# Mutating a nanobody against ribosome-binding factor A

The starting design is a 114-residue nanobody (VHH) that sits against a stretch of strands and neighbouring loops on bacterial ribosome-binding factor A. All structures and binding effects described here come from computation, not from experiment.

Target sequence: MPSPIRLTRINDRFQQELSMMFARSEVRDPRVAGVTVTEVSVDREFSYAEIYVSAVEGITRSDEILKGLESATPFIRKYLSDRIELRSFPRLRFHWDVTPEKADRIEQIIAAIHADDKKKK

Starting nanobody: QVQLVESGGGLVQAEGSLRLSCLVSGDVPDNAILGWYRQAPGKQREFVARINSGGRARYADSVRGRFTISKDNSKKTLYLQMGSLQPEDTAVYYCRLRSGDDYWGQGTQVTVSS

Residues are numbered sequentially along each chain, not by an antibody scheme. The nanobody's CDR1 lies along target residues 39 to 44, and its CDR2 gathers around target Glu39 and reaches the N-terminal helix. CDR3 meets target Tyr52 and Asp97, while framework Tyr37 and Trp104 rest on target Pro100. Each mutant is built on the running best and compared with it.

## 1. R56S and D102S

Binder Arg56 in CDR2 forms a salt bridge with target Asp12, while binder Asp102 in CDR3 has no lasting contact.

The mutant is predicted to bind better and becomes the running best. Neither serine makes a steady contact, and binder Arg98 loses a hydrogen bond to the backbone of target Trp96. The contacts don't explain the gain, but the Asp12 bridge appears dispensable.

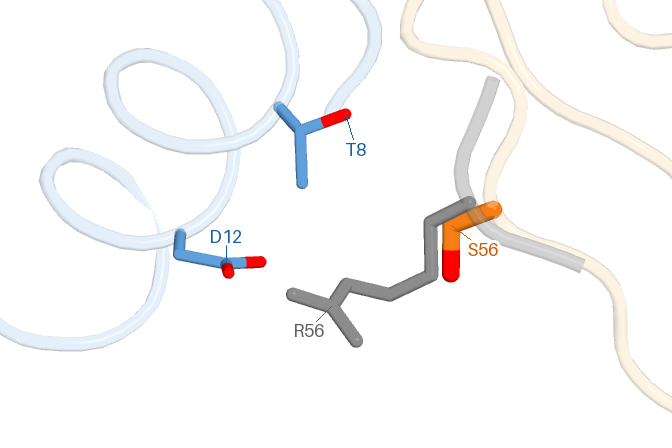
R56S near target Thr8 and Asp12, with the old side chain gray, the new one orange and target residues blue. In every panel, a dashed line is a polar contact in that particular model; the text goes by what most predictions agree on, which may be fewer bonds.

## 2. G54E and R98N

Binder Gly54 in CDR2 hydrogen-bonds through its backbone to target Thr8. Binder Arg98 in CDR3 lies against target Tyr52 and pairs with Asp97.

Predicted binding is far worse, and no reliable pose emerges. Removing a positive charge while adding a negative one plausibly suits this acidic surface poorly, though either mutation could be responsible.

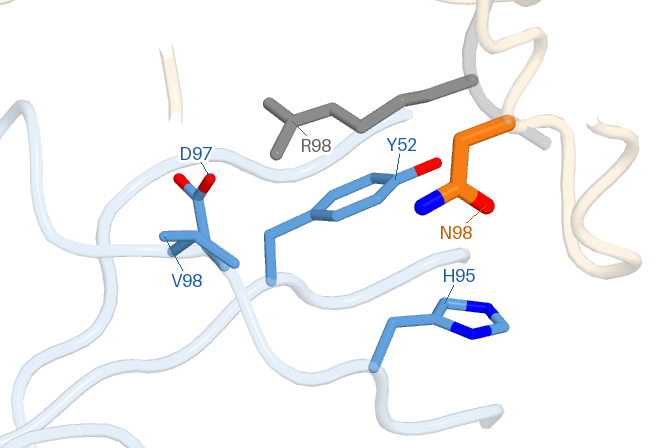
R98N with target Tyr52, His95, Asp97 and Val98.

## 3. R98T

Binder Arg98 changes alone here, from the same contacts with target Tyr52 and Asp97.

This mutant is predicted to bind more weakly. Threonine touches and hydrogen-bonds to Tyr52, and binder Gly100 gains a backbone hydrogen bond to target Glu50. These apparently do not repay the lost Asp97 salt bridge, which needs a long, positive side chain.

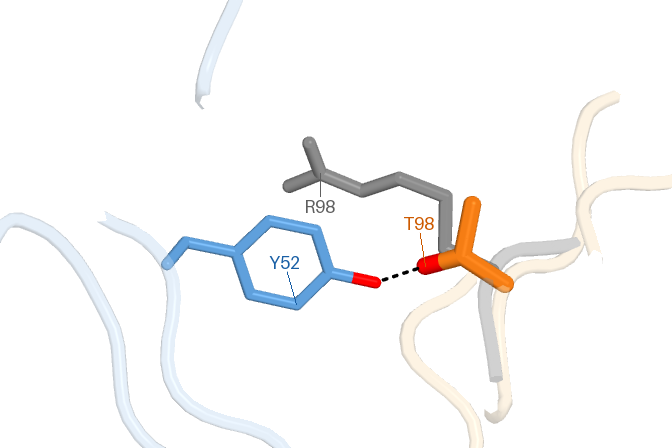
R98T beside target Tyr52, with the old binder laid onto the new pose.

## 4. S99K

Binder Ser99 in CDR3 only grazes target Tyr52.

With lysine, the nanobody is predicted to bind worse. The new side chain also just brushes Tyr52 and finds no acidic partner, so the contacts offer no clear reason for the drop.

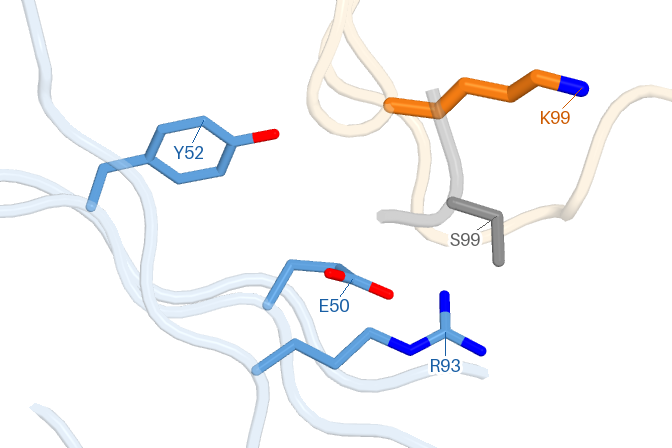
S99K near target Glu50, Tyr52 and Arg93.

## 5. D30I and G54S

Binder Asp30 in CDR1 lies against target Asp43, a like charge, and Arg44, with which it forms a salt bridge and a hydrogen bond to the backbone. Binder Gly54 has its backbone bond to target Thr8.

The pair is predicted to bind far more weakly, without a dependable pose. Isoleucine cannot make aspartate's polar contacts with Arg44, a possible cause, but the serine's share is unknown.

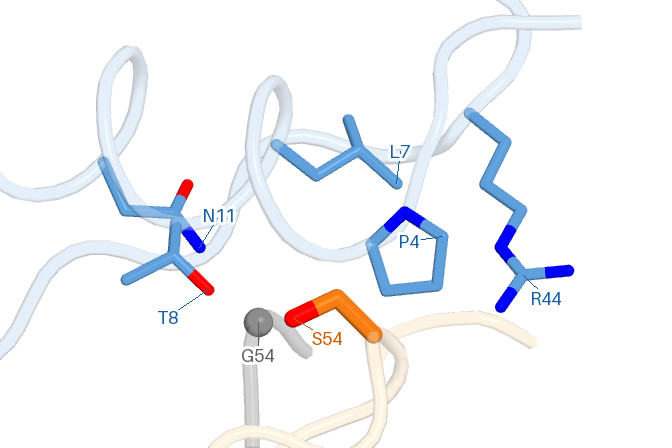
G54S among target Pro4, Leu7, Thr8, Asn11 and Arg44.

## 6. S53D and S99P

Binder Ser53 in CDR2 hydrogen-bonds to target Asn11, Ser41 and the backbone of Val42. Binder Ser99 sits lightly against target Tyr52.

Binding is predicted to be much worse, and the placement becomes uncertain. Aspartate may fit badly where a small hydroxyl sat, or proline may distort CDR3.

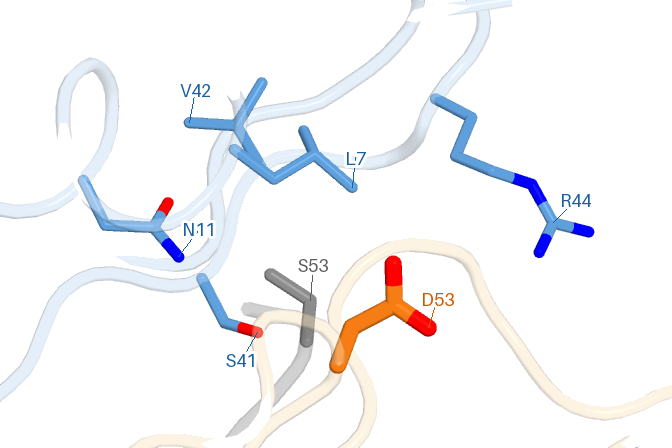
S53D near target Asn11, Ser41 and Val42, with the mutant laid onto the earlier design's pose.

## 7. D30W and N31R

Binder Asp30 contacts target Asp43 and Arg44. Its neighbour Asn31 lies along target residues 41 to 43, hydrogen-bonding to Ser41 through its backbone and also to Glu50.

The prediction is for far weaker binding, again with no trustworthy pose. Two large side chains may crowd this close-fitting part of CDR1, and tryptophan cannot form the Arg44 salt bridge.

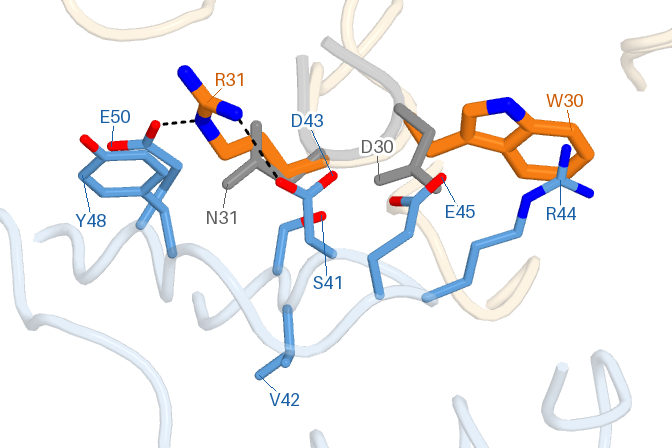
N31R and D30W facing target Ser41, Asp43, Arg44 and Glu50.

## 8. N52K

Binder Asn52 in CDR2 hydrogen-bonds to target Glu39.

The lysine mutant is predicted to bind far more tightly and takes over as the running best. Lys52 forms a salt bridge with Glu39 and hydrogen-bonds to the backbone of target Val40, while binder Arg96 gains a bridge to target Asp97. Replacing a neutral contact with a charge pair probably drives the gain, even though binder Ser53 loses its bonds to target Asn11 and Ser41.

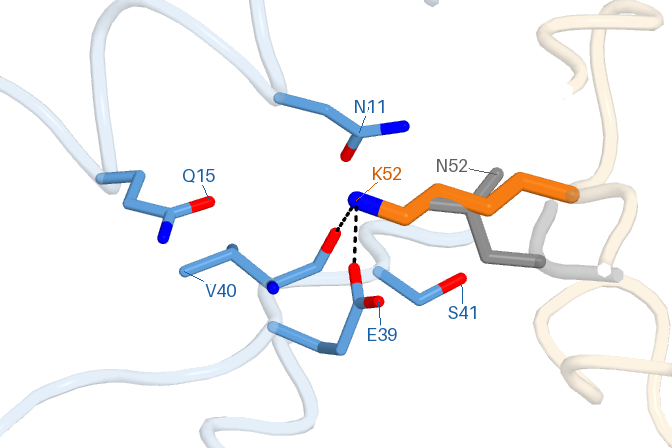
N52K with target Glu39, Val40 and Ser41.

## 9. N31G

Binder Asn31 rests on target Ser41 and Asp43, with a backbone hydrogen bond to Ser41 and a further bond to Glu50.

Glycine here is predicted to bind much worse. Only the backbone bond survives, and the bridge from binder Arg96 to target Asp97 also disappears. The asparagine side chain likely helps seat CDR1, and glycine may also loosen the loop.

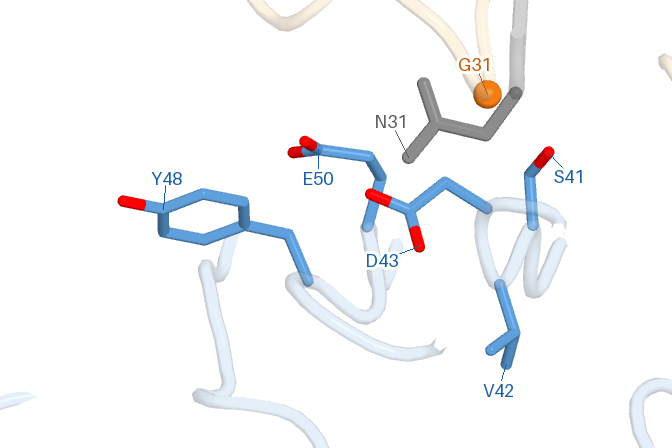
N31G beside target Ser41, Asp43 and Glu50.

## 10. R96W

Binder Arg96 in CDR3 pairs with target Asp97 and hydrogen-bonds to the backbone of Val98.

Predicted binding weakens. Tryptophan lies against target Thr99, and binder residues 31 and 54 pick up contacts, but these seem a poor trade for the salt bridge.

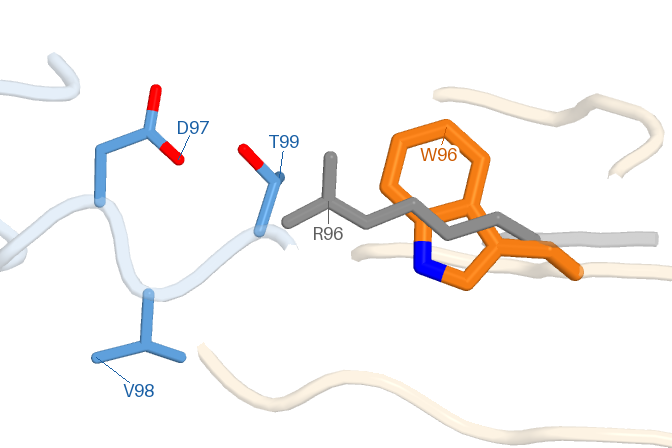
R96W with target Asp97, Val98 and Thr99.

## 11. P29R and D101E

Neither binder Pro29 in CDR1 nor Asp101 in CDR3 has a steady target contact.

This mutant is predicted to bind more tightly, so both mutations join the running best. Arg29 forms a salt bridge with target Glu50, despite the like charge of target Arg93 nearby, while binder Glu101 just skims target Lys118. The new bridge is the likelier contributor, but neither mutation is tested alone.

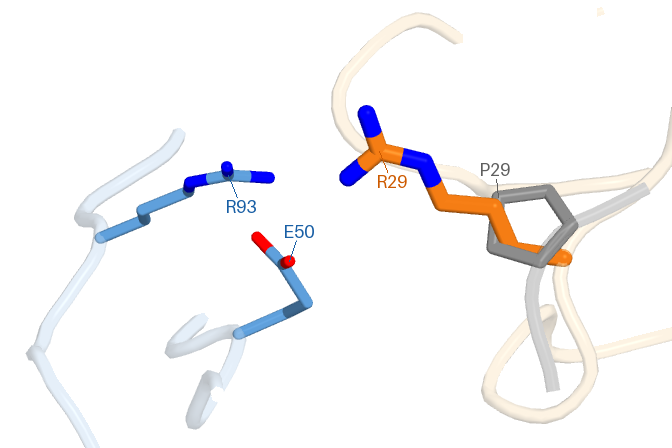
P29R near target Glu50 and Arg93.

## 12. R29W and R96Q

Binder Arg29 pairs with target Glu50, close to Arg93, and binder Arg96 pairs with target Asp97.

The nanobody is predicted to bind far worse, and its pose shifts. Trp29 finds no stable contact, Gln96 hardly reaches target Thr99, and binder Asp30 no longer rests on target Arg44. Losing salt bridges in both loops probably accounts for the large drop.

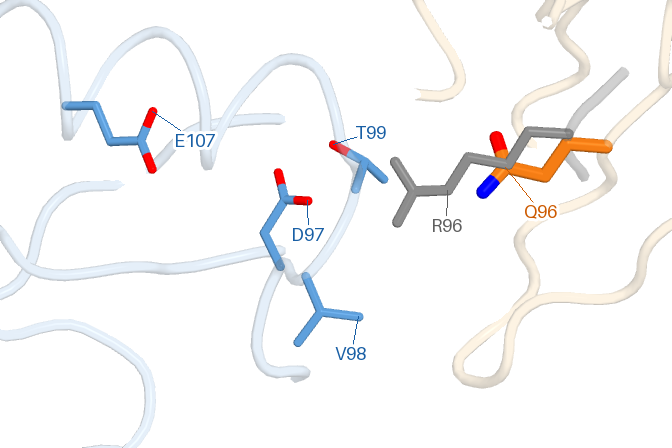
R96Q near target Asp97, Val98 and Thr99.

## 13. G54S and R96I

Binder Gly54 now only brushes target Pro4, Leu7 and Thr8. Binder Arg96 holds its bridge to target Asp97.

Weaker binding is predicted, in a shifted pose. Ser54 contacts Leu7 and hydrogen-bonds to Thr8, so serine can be accommodated in this background. Ile96 settles on target Thr99, and binder Arg58 gains a bridge to target Glu101. As with the other replacements of Arg96, the missing Asp97 pairing is a likely cost.

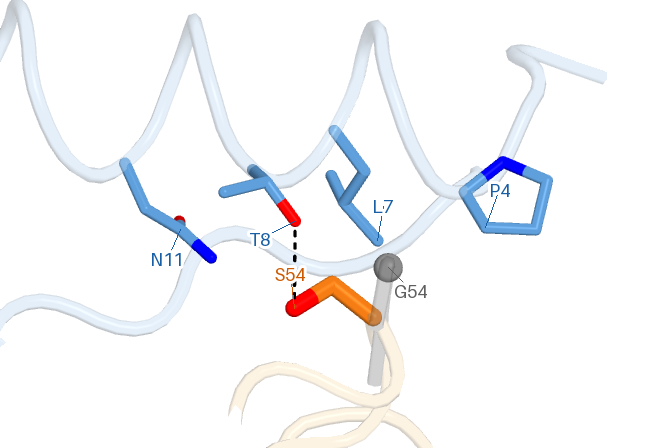
G54S against target Pro4, Leu7, Thr8 and Asn11.

## 14. I33Y and G100W

Binder Ile33 in CDR1 nestles against target Glu39, Ser41 and Tyr52. Binder Gly100 in CDR3 hydrogen-bonds to that same tyrosine through its backbone.

The mutant is predicted to bind far more weakly and has no credible pose. Both positions sit close to the target, so either aromatic ring could be too bulky.

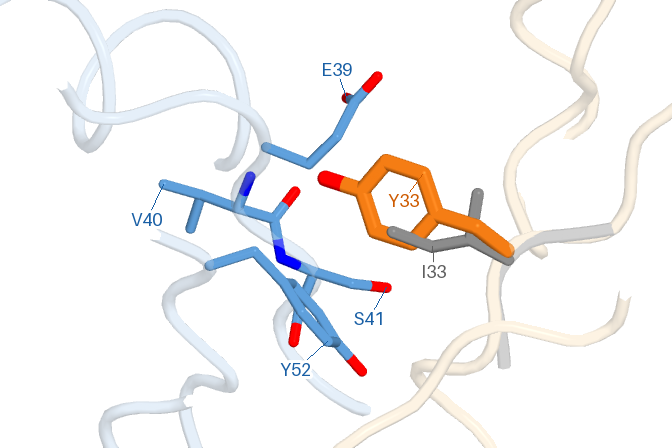
I33Y by target Glu39, Ser41 and Tyr52, with the mutant laid onto the earlier design's pose.

## 15. K52N and R98P

Binder Lys52 bonds to target Glu39 and the Val40 backbone. Binder Arg98 now bridges to both Glu39 and Asp97 of the target and leans on Tyr52.

Predicted binding falls sharply and the pose moves. Asn52 keeps hydrogen bonds to Glu39 and Val40, but Pro98 offers only a backbone bond to Tyr52. Binder Arg50 gains a bridge to Asp97 as Arg96 loses its own. Both mutations remove positive charge from the acidic patch, and the earlier single mutants at these positions suggest that each hurts.

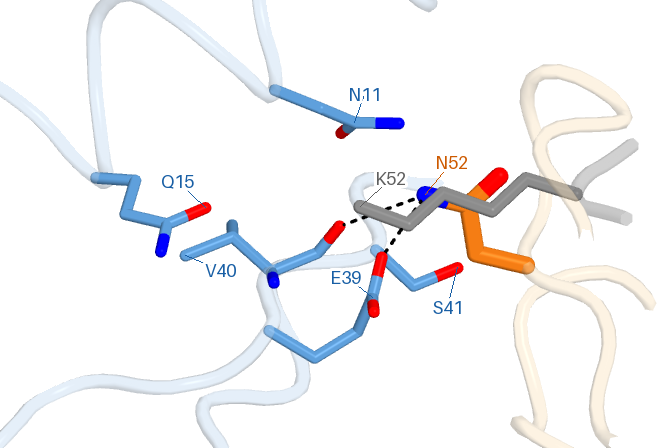
K52N with target Glu39, Val40 and Ser41.

## 16. N31H and G54F

Binder Asn31 lies on target Ser41 and Asp43, with its backbone bonded to Ser41. Binder Gly54 lightly touches the target's N-terminal helix.

This pair is predicted to bind worse. His31 keeps the backbone bond and adds contacts with target Val42 and Glu50, while Phe54 lies against target Pro4, Leu7 and Arg44. However, the pose shifts and binder Asp30 stops resting on Arg44, so the added bulk may disturb the existing fit.

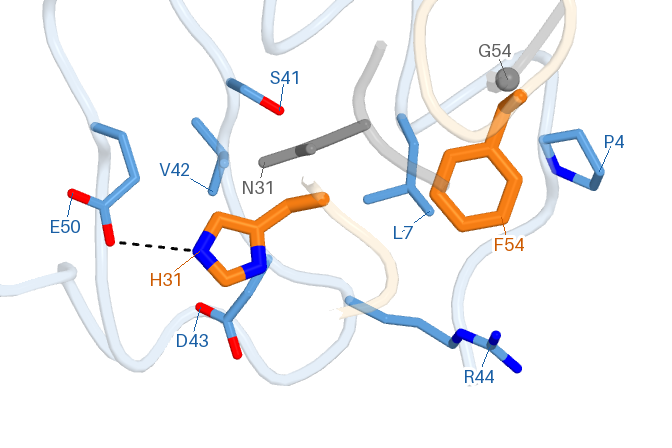
N31H and G54F with target Pro4, Leu7, Ser41, Arg44 and Glu50.

## What this target wants from a binder

The best design overall is mutant 11, carrying P29R, N52K, R56S, D101E and D102S. It is predicted to bind far better than the start, with a confidently modelled interface.

Final nanobody: QVQLVESGGGLVQAEGSLRLSCLVSGDVRDNAILGWYRQAPGKQREFVARIKSGGSARYADSVRGRFTISKDNSKKTLYLQMGSLQPEDTAVYYCRLRSGESYWGQGTQVTVSS

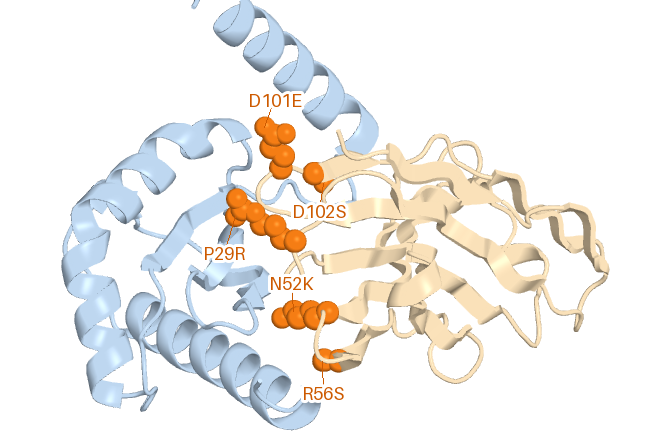
The final complex, with the target pale blue, the nanobody pale orange and side chains that differ from the start as orange spheres.

The predictions favor long, positive side chains placed where they reach the target's acidic residues. Binder Arg50, Lys52, Arg58 and Arg98 surround target Glu39, binder Arg96 and Arg98 pair with target Asp97, and binder Arg29 reaches target Glu50. Lys52 gives the clearest single gain. Charge without a partner, as in S99K, brings no predicted benefit.

Around those pairs, they favor keeping the close fit of binder Asp30 against target Arg44, Asn31 along target Ser41 and Asp43, and Ile33 and Gly100 beside target Tyr52. Small residues at binder positions 53 and 54 also look preferable, although the evidence for these, and for positions 30, 33 and 100, comes only from double mutants.

The predictions argue against neutral replacements for Arg96 or Arg98, removing the Asn31 side chain, and adding bulky aromatics where the loops already meet the target. Extra contacts repeatedly fail to improve predicted binding when they cost a central salt bridge or shift the pose.